# Fitting a nanobody to a Streptomyces superoxide dismutase

The surface this nanobody covered on Streptomyces Cu-Zn superoxide dismutase was a stretch of β-strands and neighbouring loops, with exposed tryptophans set among charged side chains. Every structure and binding outcome here came from prediction, and none was measured.

The target sequence: MTAEGGDGEIREQDMVAAGTFVRAVGAVAGAAALVMLTGGASGAREVTAAEGVGAASRAGDVRGGGVWMRAQGSFAPPNAFVPSSAVTYAMDRVPAAAGIEIGQHSDESGTAVWARLSGLVPNRAYGMHVHTSPCGADPKAAGPHYQHRAEGHADPANEVWLDFRTDGEGNGESWVLHDWSFREGGARSVVIHDEQGGAGDRLACFTVPFGSYGRG

The starting nanobody: QVQLVESGGGLVQAGGSLRLSCTASGYISSSDQFAWYRQAPGKERELVAAITGHGHASYADSVKGRFTISRDNTKNTVSLQMDSLKPEDTAVYYCNAARLFMDEDEIEFFWGQGTQVTVSS

Predicted structure:
Amino acid sequence: MTAEGGDGEIREQDMVAAGTFVRAVGAVAGAAALVMLTGGASGAREVTAAEGVGAASRAGDVRGGGVWMRAQGSFAPPNAFVPSSAVTYAMDRVPAAAGIEIGQHSDESGTAVWARLSGLVPNRAYGMHVHTSPCGADPKAAGPHYQHRAEGHADPANEVWLDFRTDGEGNGESWVLHDWSFREGGARSVVIHDEQGGAGDRLACFTVPFGSYGRG
Amino acid sequence: QVQLVESGGGLVQAGGSLRLSCTASGYISSSDQFAWYRQAPGKERELVAAITGHGHASYADSVKGRFTISRDNTKNTVSLQMDSLKPEDTAVYYCNAARLFMDEDEIEFFWGQGTQVTVSS
Repeated sequence: MTAEGGDGEIREQDMVAAGTFVRAVGAVAGAAALVMLTGGASGAREVTAAEGVGAASRAGDVRGGGVWMRAQGSFAPPNAFVPSSAVTYAMDRVPAAAGIEIGQHSDESGTAVWARLSGLVPNRAYGMHVHTSPCGADPKAAGPHYQHRAEGHADPANEVWLDFRTDGEGNGESWVLHDWSFREGGARSVVIHDEQGGAGDRLACFTVPFGSYGRG
Repeated sequence: QVQLVESGGGLVQAGGSLRLSCTASGYISSSDQFAWYRQAPGKERELVAAITGHGHASYADSVKGRFTISRDNTKNTVSLQMDSLKPEDTAVYYCNAARLFMDEDEIEFFWGQGTQVTVSS
């Protein structure tokens, strides 16, 4: 594991300066969407370790050597009869069958991560962060917040924070852009917290196969 | 269509302060992110500071502790307070907005025209 791209600030400038490049690829979005559909034909990347009921994920290496990943899940309590990579520890705040979708795009300029949630408590603020380990029945199984540089404190610039607020229908979304990439194998889950910021109890966890950028 | 207009640039002595402002017009989503970039003559454009839709700020190491980014959603403005300015902060400063289209997995970027900041010795 090494910091790919070295100085992500310059690479983010290139990604932002090449925003037309990304948008031009997206402007051929039918083709990009078609590539993502035919990326299903390269198929092996869409079969993930998160194969339990109510969870799915896929990943690919498209668009000039970048990587993308999507994972979706439906929350279930720990020890449900059918295992799920999306686990709720607090059904009053993250109900069973609430939905989560996580996306990642990484390239030489950095990493975007986004989240879309449904079926949560309406008009409510939640914290959400990327964590280092897969989910388990114990909320602590997910490990600490993922940190780009080792630090003794929580820092949104050094971590991946996806805090959100739900609307009147219980839907939420959030995204963040960083000028750095995940270390290989270092980011393994997303945890929903009772409070925004770094301090709330862990309400739910979704195991996610975040990719790292740095392959030739 | 998002349009960004910067203001607040100018000439300042080393050690001084400036406050840049960026006004966004057109449709602005609460989830759009804003950033300030700068480009000095002969150098590549670099990220200076960014702020998410939820108010979480990040900074380049070269400006951390000296610059503060903020946003005012009621006025659709983004500001950069620049303190303890140094000659190496001399650059054209650009306001940037980023919008994610989740279903397309695409990011669209919007740029202002730039405002000159010159820090003299």

Numbering runs sequentially along each chain, without an antibody scheme. Initially, the binder's CDR1 met target W175, CDR2 covered the P156 to F164 region, and CDR3 lay across W114, R116 and W175. Each mutant was compared with the reference, the best design up to that point. The modelled binder usually moved as well, so contacts could change far from a substitution.

## E106->I

E106->I in CDR3 was predicted to leave binding about unchanged. The glutamate had only grazed target V22, and isoleucine found no lasting partner. With so little contact, charge seemed to matter little here, and the starting design remained the reference.

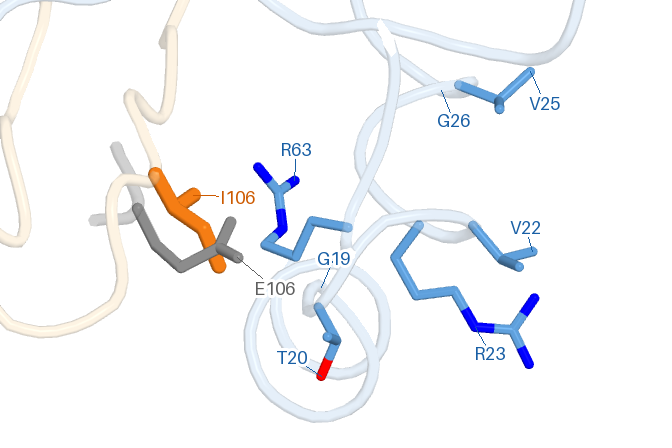
E106->I near target V22 and R23, with the old side chain gray, the new one orange and target residues blue. These views use one predicted model apiece and draw its polar contacts as dashes; some don't hold up in repeat predictions, and the text doesn't count them.

## M102->W and D105->M

Together, these CDR3 substitutions likely made a looser binder. Tryptophan kept methionine's contacts with target W114, R116 and E173 and added A115, but the backbone hydrogen bond to R70 disappeared. Binder M105 leaned on target R70 and W114, which aspartate had only brushed. The extra bulk may have fitted poorly, though neither substitution was tested alone.

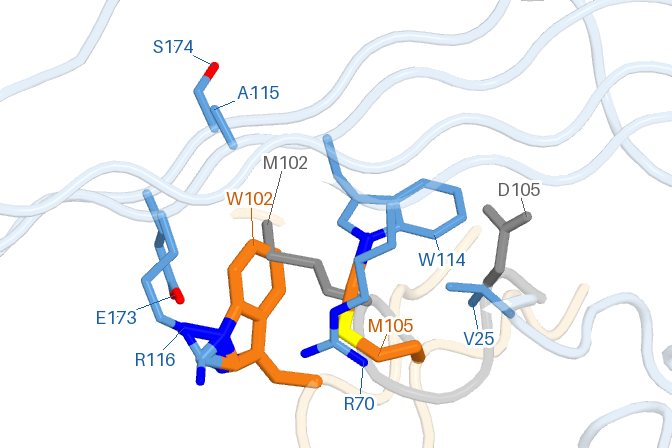
M102->W and D105->M near target R70, W114 and R116, with the old binder overlaid on the new pose.

## H56->M and A57->P

With H56->M and A57->P in CDR2, predicted binding went up. Methionine gave up histidine's hydrogen bond to target D163 but still rested against P156 and W161, a nonpolar patch plausibly suited to it. Proline just reached target P156 and may have stiffened the loop. Elsewhere, binder F109 gained target F21, while binder Q33 lost its hydrogen bond to W175. The pair, whose contributions could not be separated, entered the reference.

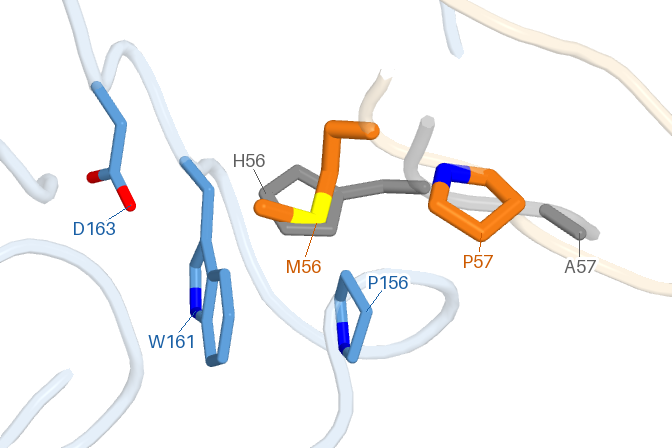
H56->M and A57->P beside target P156, W161 and D163.

## R99->P

Calculations indicated that R99->P in CDR3 strongly disfavored complex formation. Arginine had only skimmed target W175, yet the mutant could not be placed reliably on the target. That faint contact does not explain the loss; perhaps R99 helped shape the loop.

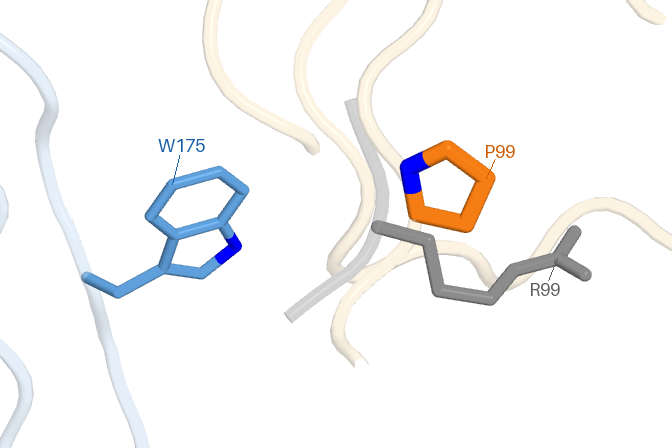
R99->P near target W175, with the mutant overlaid on the earlier design's pose.

## D105->G

When D105->G was introduced into CDR3, the modelled complex was tighter. Aspartate's salt bridge to target R70 gave way to a backbone hydrogen bond with the target's H105. Binder I107 gained target L177 and binder S58 gained P156, although F109 left target F21. Glycine's small size and flexibility may have let the loop settle better. It joined the reference.

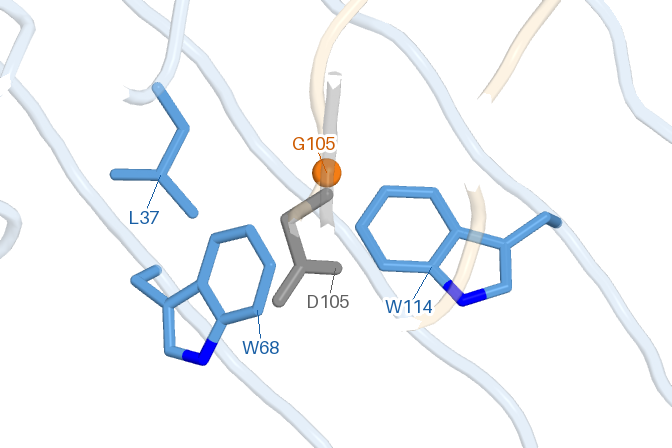
D105->G near target W68 and W114, with the old binder overlaid on the new pose.

## T52->S

T52->S in CDR2 was predicted to give a poorer binder. Threonine had lightly touched target W175, whereas serine held no consistent contact. The missing methyl group may have supported that touch or the loop's shape.

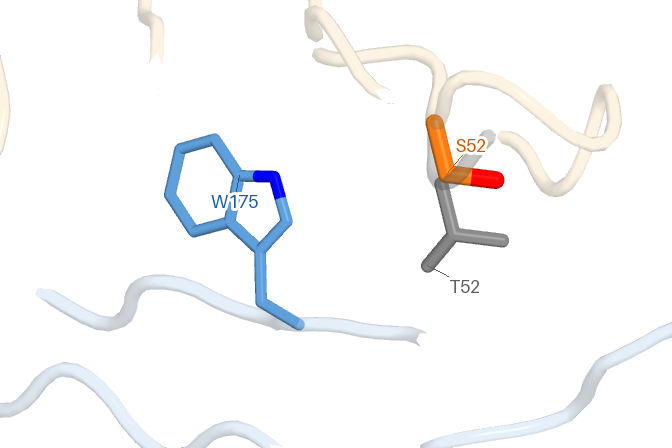
T52->S beside target W175.

## S31->T and G105->K

This pair, in CDR1 and CDR3, likely loosened binding. Threonine retained the backbone hydrogen bond to target W175 and added contact with E173. Lysine lay against target W68, but glycine's bond to target H105 vanished, as did the backbone bonds from binder M102 and D103 to target R70. A long side chain at 105 may have displaced the loop, although S31->T could have contributed.

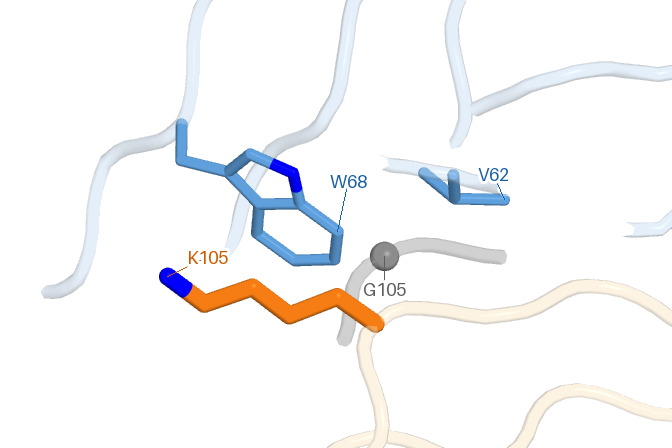
G105->K near target V62 and W68, with the old binder overlaid on the new pose.

## F109->H

With F109->H in CDR3, computed binding stayed flat. Phenylalanine had rested against target L177, which the more polar histidine hardly reached. That contact appeared dispensable, and the reference kept F109.

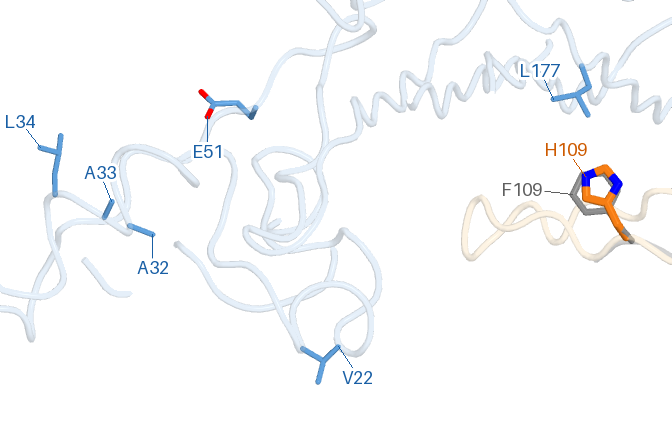
F109->H near target L177, A33 and L34.

## T52->D

In the calculations, T52->D strongly disfavored the complex. Like serine, aspartate lost the light touch on target W175, and binder M56 also came away from target D163. Both replacements lacked threonine's branched shape, and a negative charge beside an aromatic surface may have added a further penalty.

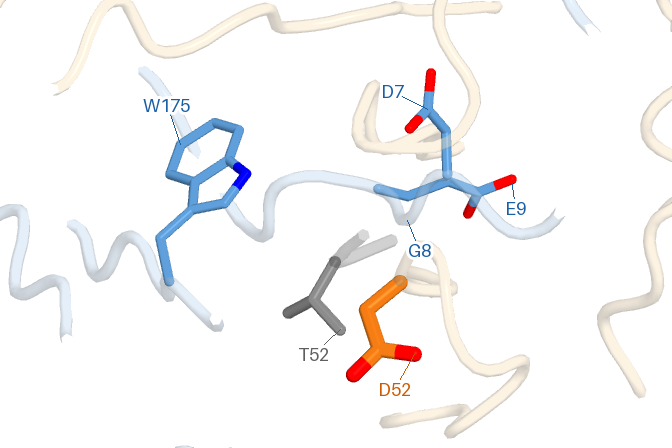
T52->D with target W175, D7 and E9.

## T52->S and F110->L

When T52->S was combined with F110->L in CDR3, the predicted complex was much weaker. Serine again lost target W175. Leucine reached target G19, T20 and F21, where phenylalanine had no regular partner, but binder M56 and S58 lost target D163 and P156, respectively. The drop exceeded that of T52->S alone, suggesting that leucine added harm despite its new contacts.

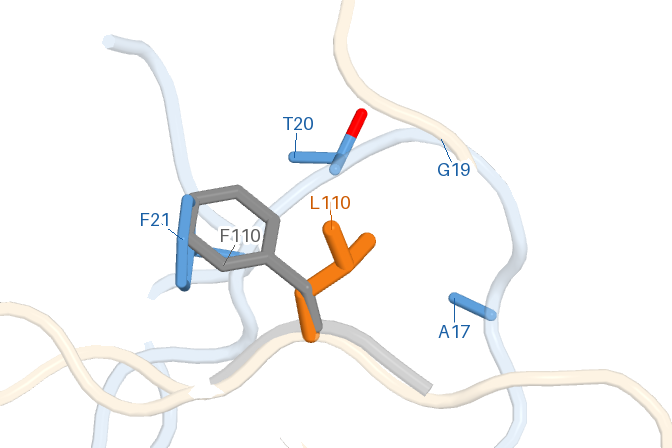
F110->L near target G19, T20 and F21, with the old binder overlaid on the new pose.

## Q33->Y

Q33->Y in CDR1 was predicted to make a far poorer binder. In this comparison, glutamine lay against target W175 and hydrogen-bonded to its backbone. Tyrosine touched W175 and V176 without that bond, while binder S58 lost target P156 and binder F109 lost L177. The larger ring may have pushed the surfaces out of register.

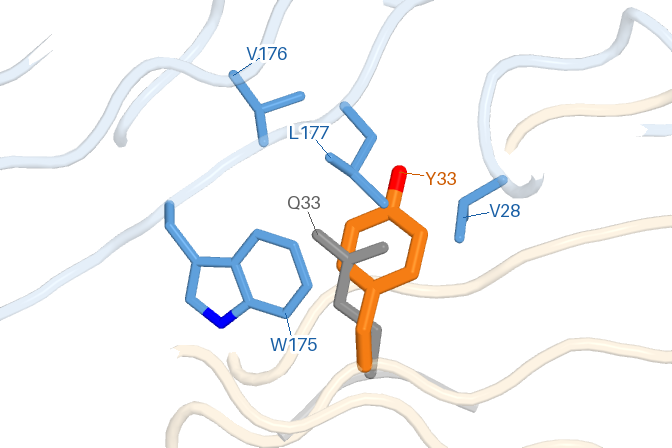
Q33->Y near target W175, V176 and L177, with the old binder overlaid on the new pose.

## M56->V

M56->V in CDR2 likely tightened binding. Methionine had been touching target W161 and D163; valine contacted both, plus P156. Nearby, binder H54 gained a hydrogen bond to the backbone of target R165. A compact, branched side chain seemed to seat the loop better, and valine entered the reference.

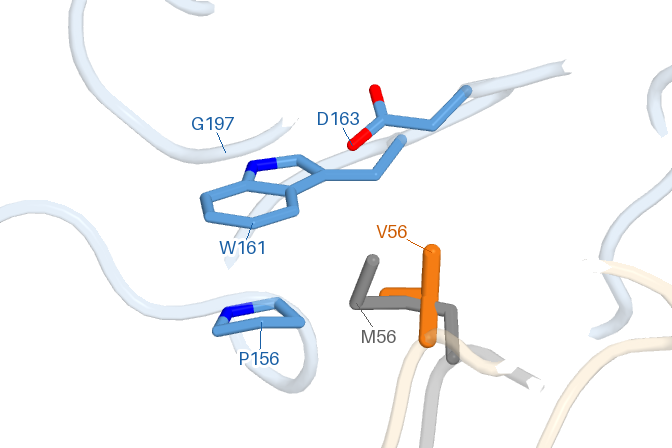
M56->V beside target P156, W161 and D163.

## R99->S and E104->D

With these CDR3 substitutions, predicted binding fell sharply. Serine skimmed target W175 as arginine had, aspartate came into faint contact with target W68 and R70, and binder M102 gained a backbone hydrogen bond to W114. These contacts do not account for the fall. The earlier proline result cast suspicion on losing R99, but E104->D could not be cleared.

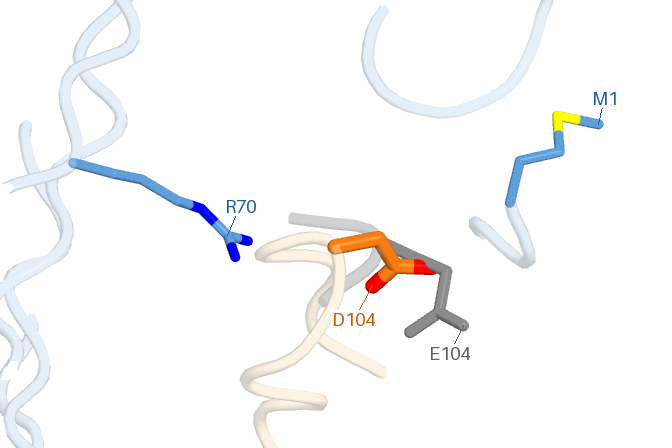
E104->D near target M1 and R70, with the old binder overlaid on the new pose.

## S58->N and E104->K

Calculations indicated that this CDR2 and CDR3 pair was roughly neutral. Asparagine kept serine's contact with target A157 but lost P156. Lysine grazed target W68, whereas glutamate had no stable partner. Unless the effects cancelled, both positions tolerated change, even a charge reversal at 104. Neither substitution was kept.

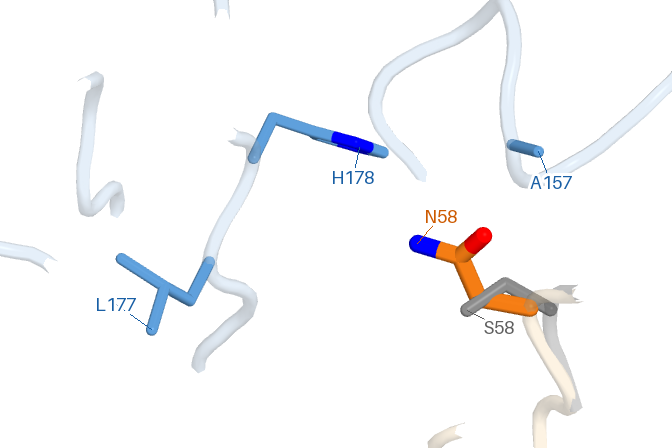
S58->N near target A157, with the old binder overlaid on the new pose.

## V56->A

When V56->A was introduced, the modelled complex was far weaker. Alanine held none of valine's contacts with target P156, W161 and D163. Binder H54 also lost target S174 and its bond to R165, and binder S58 left A157. A lone methyl group was probably too small to anchor CDR2.

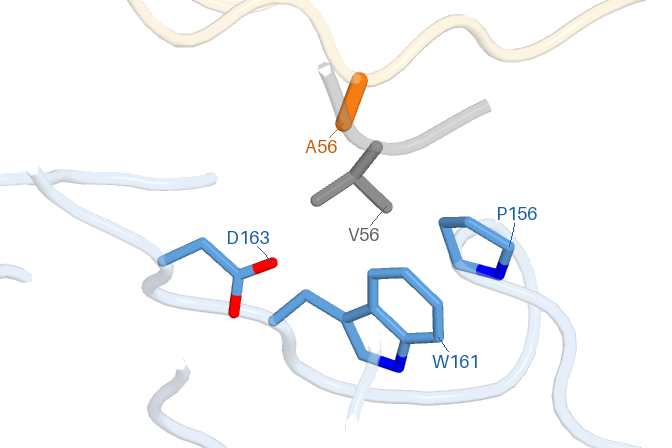
V56->A beside target P156, W161 and D163.

## I107->V and F109->H

These CDR3 substitutions were predicted to leave binding much the same. Valine preserved isoleucine's contacts with target W175 and L177, suggesting that a smaller hydrophobic group sufficed. Histidine again loosened its hold on L177, while binder Q33 gained a hydrogen bond to that residue's backbone. The reference stood.

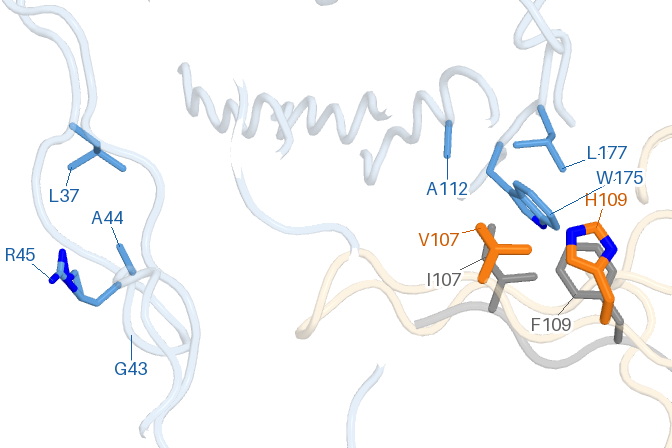
I107->V and F109->H near target W175 and L177.

## F109->H in the V56 background

On its own, F109->H likely made this reference neither tighter nor looser. Close contact with target L177 again dwindled to a graze, reinforcing the impression that the phenyl ring contributed little. It was not adopted.

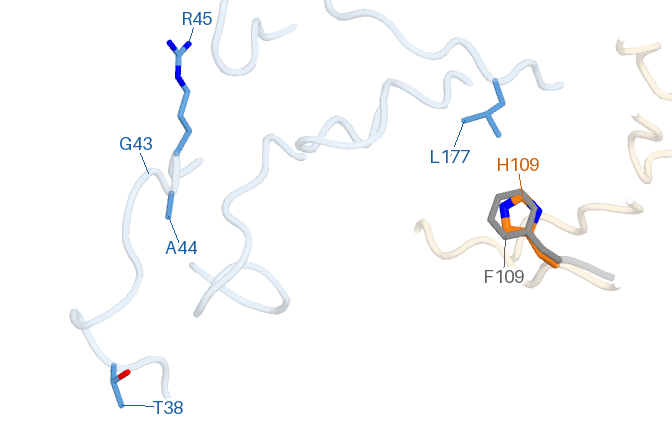
F109->H near target L177 and R45.

## What this target wants

The best design carried H56->V, A57->P and D105->G. It was predicted to bind far better than the start, with a confidently modelled interface.

Its sequence: QVQLVESGGGLVQAGGSLRLSCTASGYISSSDQFAWYRQAPGKERELVAAITGHGVPSYADSVKGRFTISRDNTKNTVSLQMDSLKPEDTAVYYCNAARLFMDEGEIEFFWGQGTQVTVSS

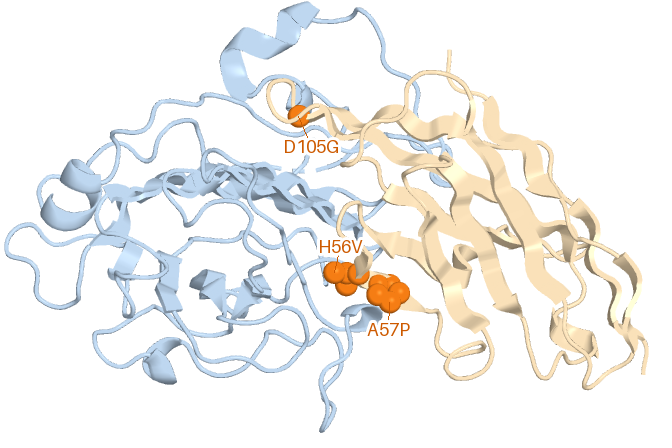
The final complex, with the target pale blue, the binder pale orange and side chains differing from the start as orange spheres.

The predictions favored nonpolar cover for the target's tryptophans. Binder A98, L100 and I107 met W175, supported by Q33 and the backbone of S31, while L100 and M102 covered W114. Against target P156 and W161, binder position 56 did best with a compact hydrophobe: valine outperformed methionine and alanine. P57 accompanied it, though its own value was never isolated.

Polar contacts bordered these patches. Binder H54 hydrogen-bonded to the backbones of target R165 and E173, and binder D103, D61 and K64 formed salt bridges with target R116, R149 and D155, respectively. These positions were never varied, so their importance remained untested.

The predictions also favored glycine at binder position 105, and keeping T52 and R99 despite their slight contacts. Positions 106 and 109 appeared forgiving, as did 58, 104 and 107 in some combinations. The substitutions to avoid were tyrosine at 33, serine or aspartate at 52, alanine at 56, proline at 99 and, less certainly, leucine at 110 or bulky side chains at 102 and 105.